Q: The target is a polyketide cyclase from Pseudomonadota, and the binder is a nanobody.

Target sequence: MLPALTFSVSINRPAIEVYAFLADPENWPQWATGLASGIRQVNGIWYAQSPSGELPVDFSPRNDYGVLDHTVIPPGQAPVHVPMRVIANADSAEVLLTLFRQPGMADDIWQRDQNWVRKDLTQLQAVLTR

Starting nanobody, numbered sequentially along the chain: QVQLVESGGGMVQPGGSLRLSCAASGFTFSKYDMSWVRRAPGKGPEWVSTISDDGDYTSYADSVKGRFTISRDNAKNTLYLQMNSLKPEDTALYYCTAYPGSFYRGSRDDDRYWGQGTQVTVSS

The predicted pose of the binder on its target:
């Protein structure tokens, strides 16, 4: 069993609107800035322009359950599966994201990843409530 | 050419304070997350503290929480570690390390930079 942490942010907008924003990969550079300064699709595959280079990303198909699971496939590395979901909270939304600590991950990398997720979710909230 | 140069180490008595600096060059400092890692004699590397590229998110190992403070000055390309209430157990070679601000490149060491370290010795 890998160590796991789930992060969340509350967004004062209807869940259907939050999901619609996140379900479009073209919107991700506005909030997921560590993953993508830009994003493009080539032959049906999405590529995120990260600070570390281009990363293929496999996004969940659109669905009615608020599922935004995605898999990042860094070149020469194992895929990184990122469970993500939007759920309704009355007239507002909760956005959830789960990190798993991979075997052999150094402590400083694990802490960096957690800080980055908190930073991106805070940016998402800011983008969607301005 | 990428360089990370630590300074500010030295010998100090228990209860004392030191401030470490890490001067960075050869890369865009403000786009990198930074950490301090230490290696005590006969032990492997131990994470001390991490700070995000913009400075807004920090974390600390339990053994240093409340005593050490990480900070950065992106205008001067410098990382800092303020160490207060030093204990003999803090004796170690202290390294700064930098890695890209993308968590999807997690445990891969080939995308990160290391300094050469500065010695901190806490003894009577």
């Amino acid at each position: 069993m890998l160590p796991a942490l789930t992060f969340s942010v509350s967004i004062n907008r209807p869940a259907i609107e939050v999901y619609a924003f996140l379900a479009d990969p073209e919107n991700w550079p506005q909030w997921a800035t560590g993953l993508a300064s830009g994003i493009r699709q080539v032959n049906g595959i999405w590529y995120a322009q990260s600070p570390s280079g281009e990363l293929p990303v496999d996004f969940s198909p659109r669905n009615d359950y608020g599922v935004l699971d995605h898999t990042v496939i860094p070149p020469g590395q194992a895929p990184v599966h990122v469970p993500m979901r939007v759920i309704a909270n009355a007239d507002s939304a909760e956005v959830l994201l789960t990190l798993f600590r991979q075997p052999g991950m150094a402590d400083d990398i694990w802490q960096r990843d957690q800080n980055w997720v908190r930073k991106d979710l805070t940016q998402l909230q800011a983008v969607l409530t301005r | 050419q990428v360089q990370l140069v630590e300074s500010g180490g030295g010998m100090v008595q228990p209860g004392g304070s030191l401030r470490l600096s890490c001067a960075a060059s050869g890369f865009t400092f403000s786009k990198y997350d930074m950490s301090w890692v230490r290696r005590a004699p006969g032990k492997g590397p131990e994470w001390v503290s991490t700070i995000s590229d913009d400075g807004d998110y920090t974390s600390y190992a339990d053994s240093v929480k409340g005593r050490f403070t990480i900070s950065r000055d992106n205008a001067k390309n410098t990382l800092y570690l303020q160490m207060n209430s030093l204990k003999p157990e803090d004796t170690a070679l202290y390294y700064c390390t930098a890695y890209p601000g993308s968590f999807y490149r997690g445990s891969r060491d080939d995308d990160r930079y290391w300094g050469q370290g500065t010695q901190v010795t806490v003894s009577s």

A: The structures and binding effects discussed here are all computed predictions, and none is measured.

Q: What does R112Y do in the binder's CDR3?

A: Predicted affinity decreases sharply. In the starting design, binder Arg112 forms a salt bridge with target Asp108, which a neutral tyrosine cannot reproduce. Losing that charge pair is a plausible cause, but the mutant cannot be placed reliably on the target, so its contacts are unknown.

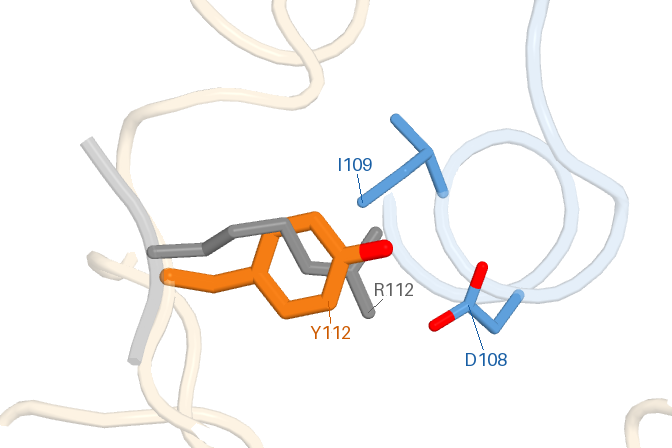
R112Y is shown near target Asp108 and Ile109, with the old side chain gray, the new one orange and target residues blue. Dashes in these pictures mark polar contacts in a single prediction; the discussion ignores those that don't recur across predictions.

Q: How does S102G, also in CDR3, compare with the starting design?

A: The calculation strongly favors it, and it becomes the parent sequence. Binder Ser102 hydrogen-bonds to the backbone of target Gly34, whereas the glycine uses its own backbone to bond to target Arg112. The binder shifts, and the backbone of its Phe103 gains hydrogen bonds to target Thr33 and Gly34. Glycine's small size and flexibility may let the loop settle into this arrangement.

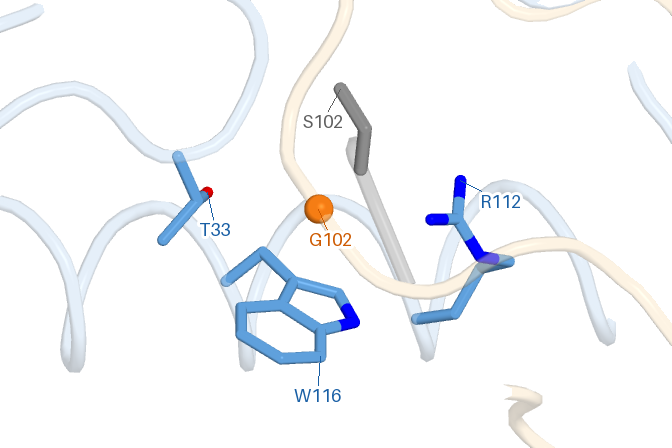
S102G is shown with target Thr33, Arg112 and Trp116, the old binder laid onto the new pose.

Q: What about adding Y104L and R108F in the same loop?

A: Predicted affinity is essentially unchanged, so neither is kept. Binder Tyr104 lies against target Gly34, Ser50 and Pro51. In a shifted pose, the leucine meets target Val72 and Val80, suitably nonpolar partners, and its backbone bonds to target Asp113. Binder position 108 touches target Gln77 as either arginine or phenylalanine. Gains and losses across the interface may cancel.

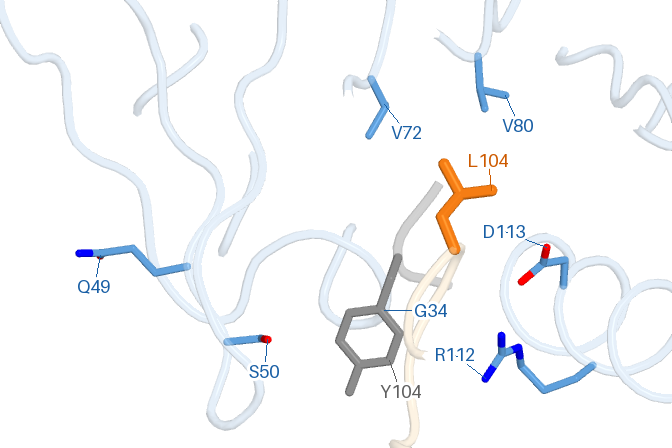
Y104L is shown among target residues including Gly34, Ser50, Val72, Val80 and Asp113.

Q: And D33S in CDR1 together with R112A?

A: This design is heavily disfavored. Binder Asp33 forms a salt bridge with target Arg112 and a hydrogen bond with target Trp116, while serine merely rests against that arginine. Alanine at binder position 112 gives up the bridge to target Asp108 and finds no lasting contact. Removing both charge pairs probably explains the drop, though their shares cannot be separated.

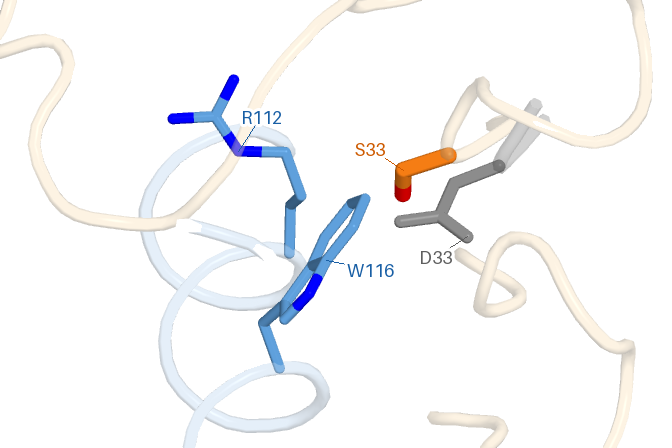
D33S is shown beside target Arg112 and Trp116.

Q: What happens with Y57F in CDR2, plus Y99F and R105V in CDR3?

A: Predicted affinity decreases. Binder position 57 loses its hydrogen bond to target Gln111, and binder position 105 loses one to target His70. Both phenylalanines touch additional target residues, and the valine sits against target Val72 and Val80. That packing may not repay the lost polar interactions, but no single mutation can be blamed from this design.

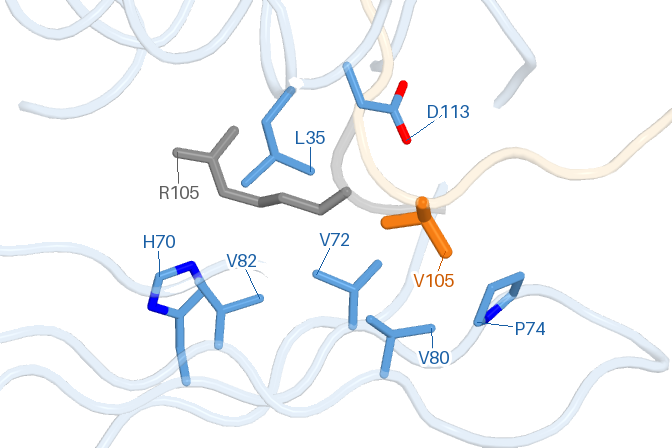
R105V is shown with target residues including His70, Val72, Val80 and Val82.

Q: How does D53N in CDR2 fare alone?

A: It brings a large decrease in predicted affinity. Binder Asp53 lies against target Trp116 and forms a salt bridge with target Lys119. Asparagine, similar in size but neutral, keeps the tryptophan contact and loses the bridge, and the pose moves. This suggests that the negative charge matters here, beyond the side chain's shape.

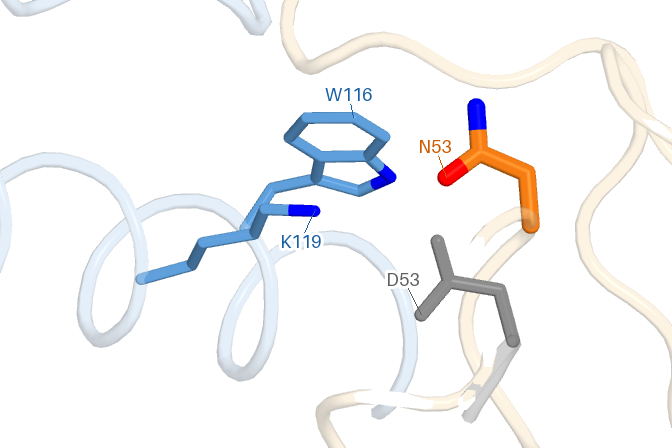
D53N is shown next to target Trp116 and Lys119.

Q: Suppose D53N comes with G101M and D111N in CDR3?

A: The combination is disfavored relative to the parent sequence. Binder Asn53 now hydrogen-bonds to target Lys119, but still lacks the charge pairing. Binder Met101 only grazes the target, as the glycine does, and binder Asn111 loses the aspartate's contacts with target Pro51 and Ser52. The new hydrogen bond may soften the cost of D53N, though the other mutations and a shifted pose make that uncertain.

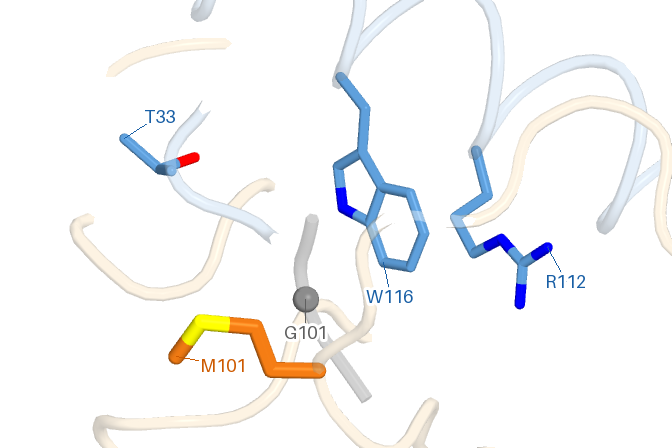
G101M is shown with target Thr33, Arg112 and Trp116.

Q: What comes of Y57F, Y99R and R108W?

A: Predicted affinity falls steeply. In the parent sequence, binder Tyr57 bonds to target Gln111, binder Tyr99 lies against target Ile109 and Arg112, and binder Arg108 touches target Gln77. An arginine at position 99 might be repelled by the target's arginine, but there is no dependable model of this complex to show which mutation is responsible.

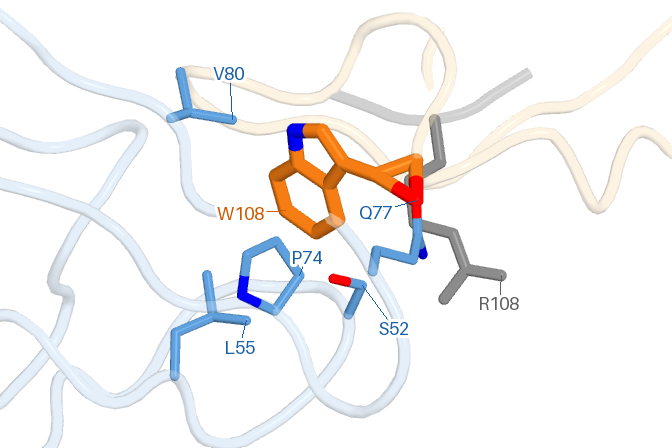
R108W is shown near target Ser52, Leu55, Pro74, Gln77 and Val80.

Q: How about Y99F paired with F103Y?

A: The calculation has no real preference, and the parent sequence stays. Binder Phe103 nestles among target Leu99, Asp113, Trp116 and Val117. Tyrosine leaves that leucine but keeps the others and adds a hydrogen bond to target Asp120. Binder Phe99 retains its neighbors and also touches target Asp108. Meanwhile the pose shifts and binder Asp33 loses its salt bridge, perhaps offsetting the gains.

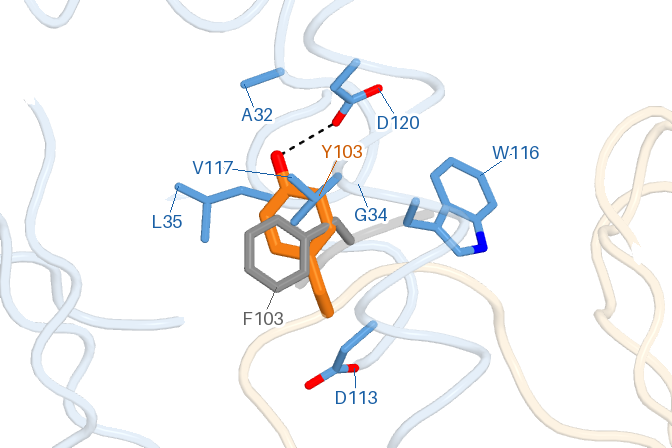
F103Y is shown among target residues including Gly34, Trp116, Val117 and Asp120.

Q: And Y99F by itself?

A: Predicted affinity decreases. The ring still meets target Ile109 and Arg112 and adds Asp108, so local contacts do not explain the result. The cost may lie elsewhere, as binder Asp33 loses its bridge to target Arg112 and binder Phe103 its backbone bond to target Thr33. The comparison also suggests that F103Y compensates for Y99F in the previous design.

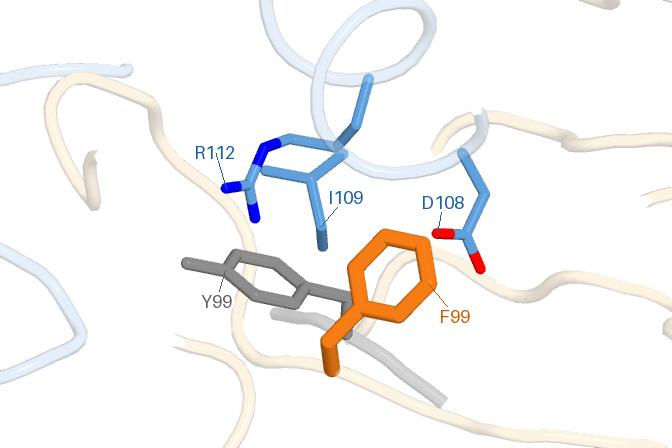
Y99F is shown beside target Asp108, Ile109 and Arg112.

Q: What is the effect of Y57V, S107V and R112K together?

A: They are strongly disfavored. Binder Val57 keeps a contact with target Asn115 but loses the hydrogen bond to target Gln111. Binder Ser107 bonds to target Arg112 and Asp113, whereas valine simply leans on target Ile109. Binder Lys112 preserves the salt bridge to target Asp108, so retaining that charge is not enough. The lost hydrogen bonds, lysine's different geometry or the accompanying change of pose could each contribute.

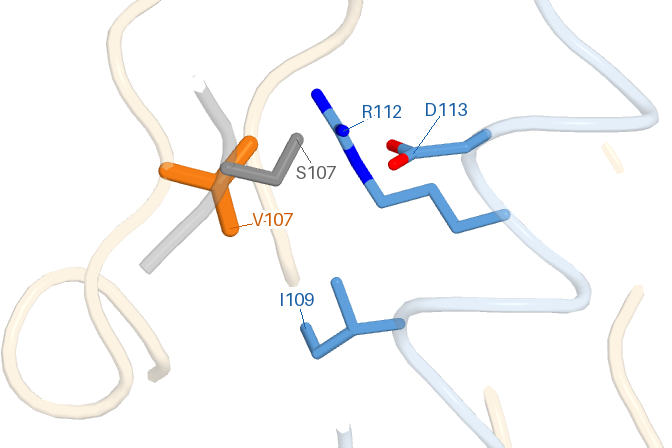
S107V is shown with target Ile109, Arg112 and Asp113.

Q: What if F103Y is combined with G101P?

A: Predicted affinity goes down. Binder Pro101 hardly reaches the target, and binder Tyr103 keeps only target Trp116, without the parent's backbone bonds to target Thr33 and Gly34. Since tyrosine is well accommodated in the earlier design with Gly101, proline's rigid backbone may be distorting the loop, although it is not tested alone.

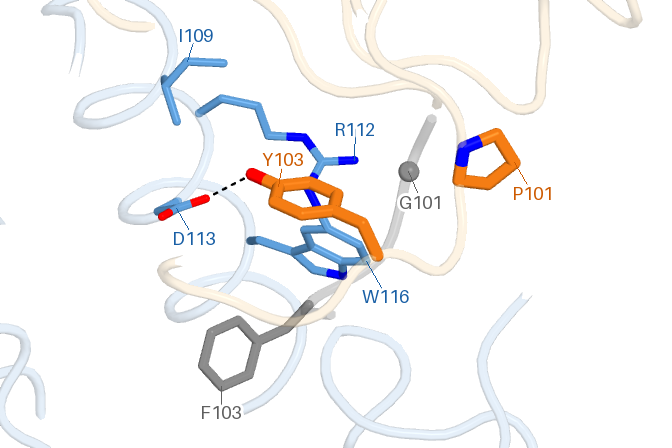
F103Y and G101P are shown with target Ile109, Arg112, Asp113 and Trp116, the old binder laid onto the new pose.

Q: How do S52T in CDR2 and F103R fare?

A: Predicted affinity increases, and both join S102G in the parent sequence. Binder Arg103 keeps the backbone bond to target Gly34 and the contacts with target Asp113, Trp116 and Val117, and adds a salt bridge to target Asp120. Its long chain and charged tip seem to suit a site that is partly nonpolar and partly acidic. Binder Thr52 rests against target Asn115 and Trp116, where serine makes only glancing contact with the target. Either mutation or both may supply the gain, which comes despite a shift that breaks binder Asp33's salt bridge.

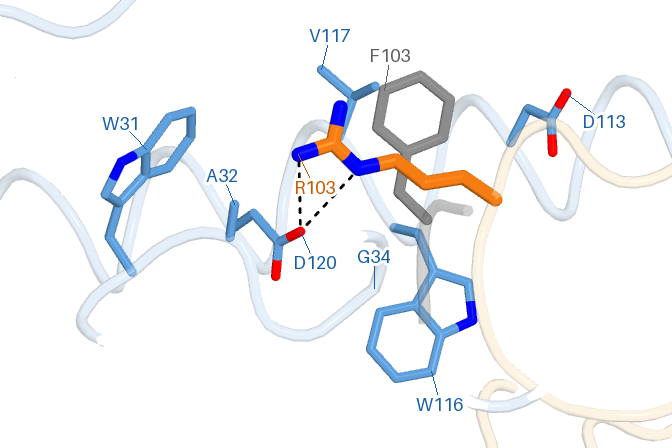
F103R is shown among target residues including Gly34, Asp113, Trp116, Val117 and Asp120.

Q: On that parent, what do Y32K in CDR1 and Y99F and G106Q in CDR3 do?

A: The calculation favors this design, and all three are carried forward. Binder Gln106 keeps glycine's backbone bond to target Gln77 and adds packing against target Gln77 and Met105. New backbone bonds also link binder Pro100 to target Arg112 and binder Tyr104 to target Gln77. Binder position 32 has no stable contact before or after, and position 99 keeps the same partners. G106Q offers the most visible explanation, but its effect is not isolated.

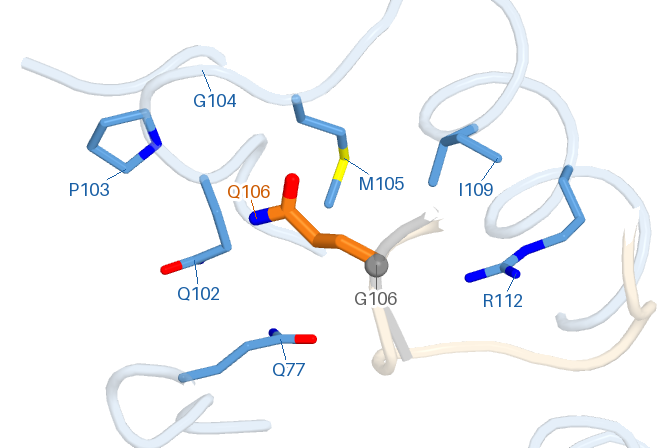
G106Q is shown near target residues including Gln77, Met105 and Ile109.

Q: What does S35H in CDR1 do?

A: It lowers predicted affinity greatly. Binder Ser35 sits against target Asp108 and hydrogen-bonds to it. Histidine still touches the aspartate but loses the bond, and other contacts disappear, including that of binder Thr52 with target Trp116. The ring is probably too bulky for a spot that suits a small hydroxyl group.

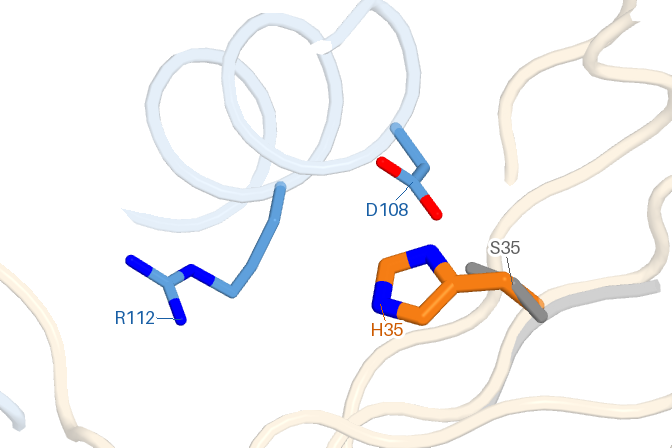
S35H is shown beside target Asp108 and Arg112.

Q: And T50E in CDR2 with R112N?

A: The pair is strongly disfavored. Binder Thr50 only brushes the target, while glutamate forms a salt bridge with target Arg112 but also comes close to the like charge of target Asp108. That aspartate loses its bridge from binder position 112 and its hydrogen bond from binder Ser35. The new charge pair apparently cannot make up for the disruption around it.

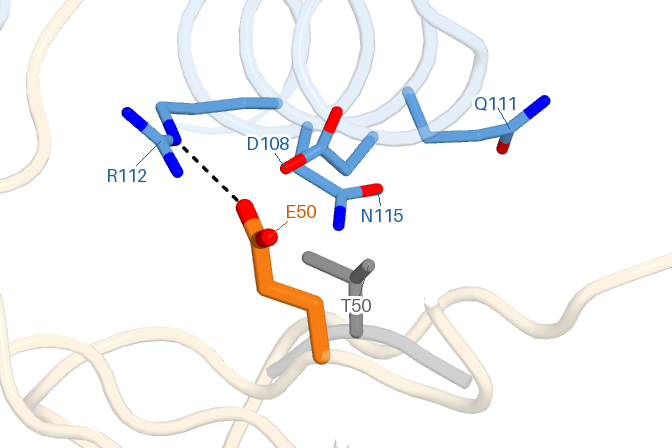
T50E is shown with target Asp108, Gln111, Arg112 and Asn115.

Q: Which design comes out best overall?

A: It is the one carrying Y32K, S52T, Y99F, S102G, F103R and G106Q. Its predicted affinity is far higher than that of the starting design, and its interface is modelled with confidence.

Final sequence: QVQLVESGGGMVQPGGSLRLSCAASGFTFSKKDMSWVRRAPGKGPEWVSTITDDGDYTSYADSVKGRFTISRDNAKNTLYLQMNSLKPEDTALYYCTAFPGGRYRQSRDDDRYWGQGTQVTVSS

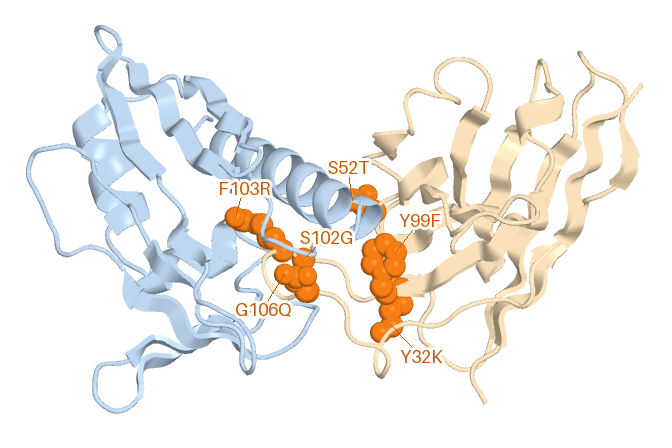
The whole final complex is shown with the target pale blue, the binder pale orange and the side chains that differ from the start as orange spheres.

Q: What does this target want from a binder?

A: The predictions favor matching the charges along the target's helix: binder Arg112 and the small, polar Ser35 at target Asp108, binder Asp53 and Asp54 at target Lys119, and binder Arg103 at target Asp120. Single mutations support Arg112, Ser35 and Asp53 in the binder most directly. Binder Trp47, Tyr57 and Phe99 lay aromatic rings along the same helix, while binder Asp33 and Thr52 meet target Trp116. Position 99 depends on context, since phenylalanine is disfavored when it is the only mutation.

In the binder's CDR3, the predictions favor glycine at 102, the one gain traced to a single mutation, within a loop whose backbone bonds to target Gly34, Gln77 and Arg112. Binder Tyr104 covers the nonpolar patch around target Val72, Val80 and Val82, and binder Gln106 reaches target Met105.

The clearest things to avoid in the binder are replacing Arg112, neutralizing Asp53 and putting a bulky ring at 35. Proline at 101, arginine at 99, glutamate at 50 and the loss of hydrogen-bonding groups at 57, 105 or 107 also appear in designs the calculation disfavors, though only alongside other mutations.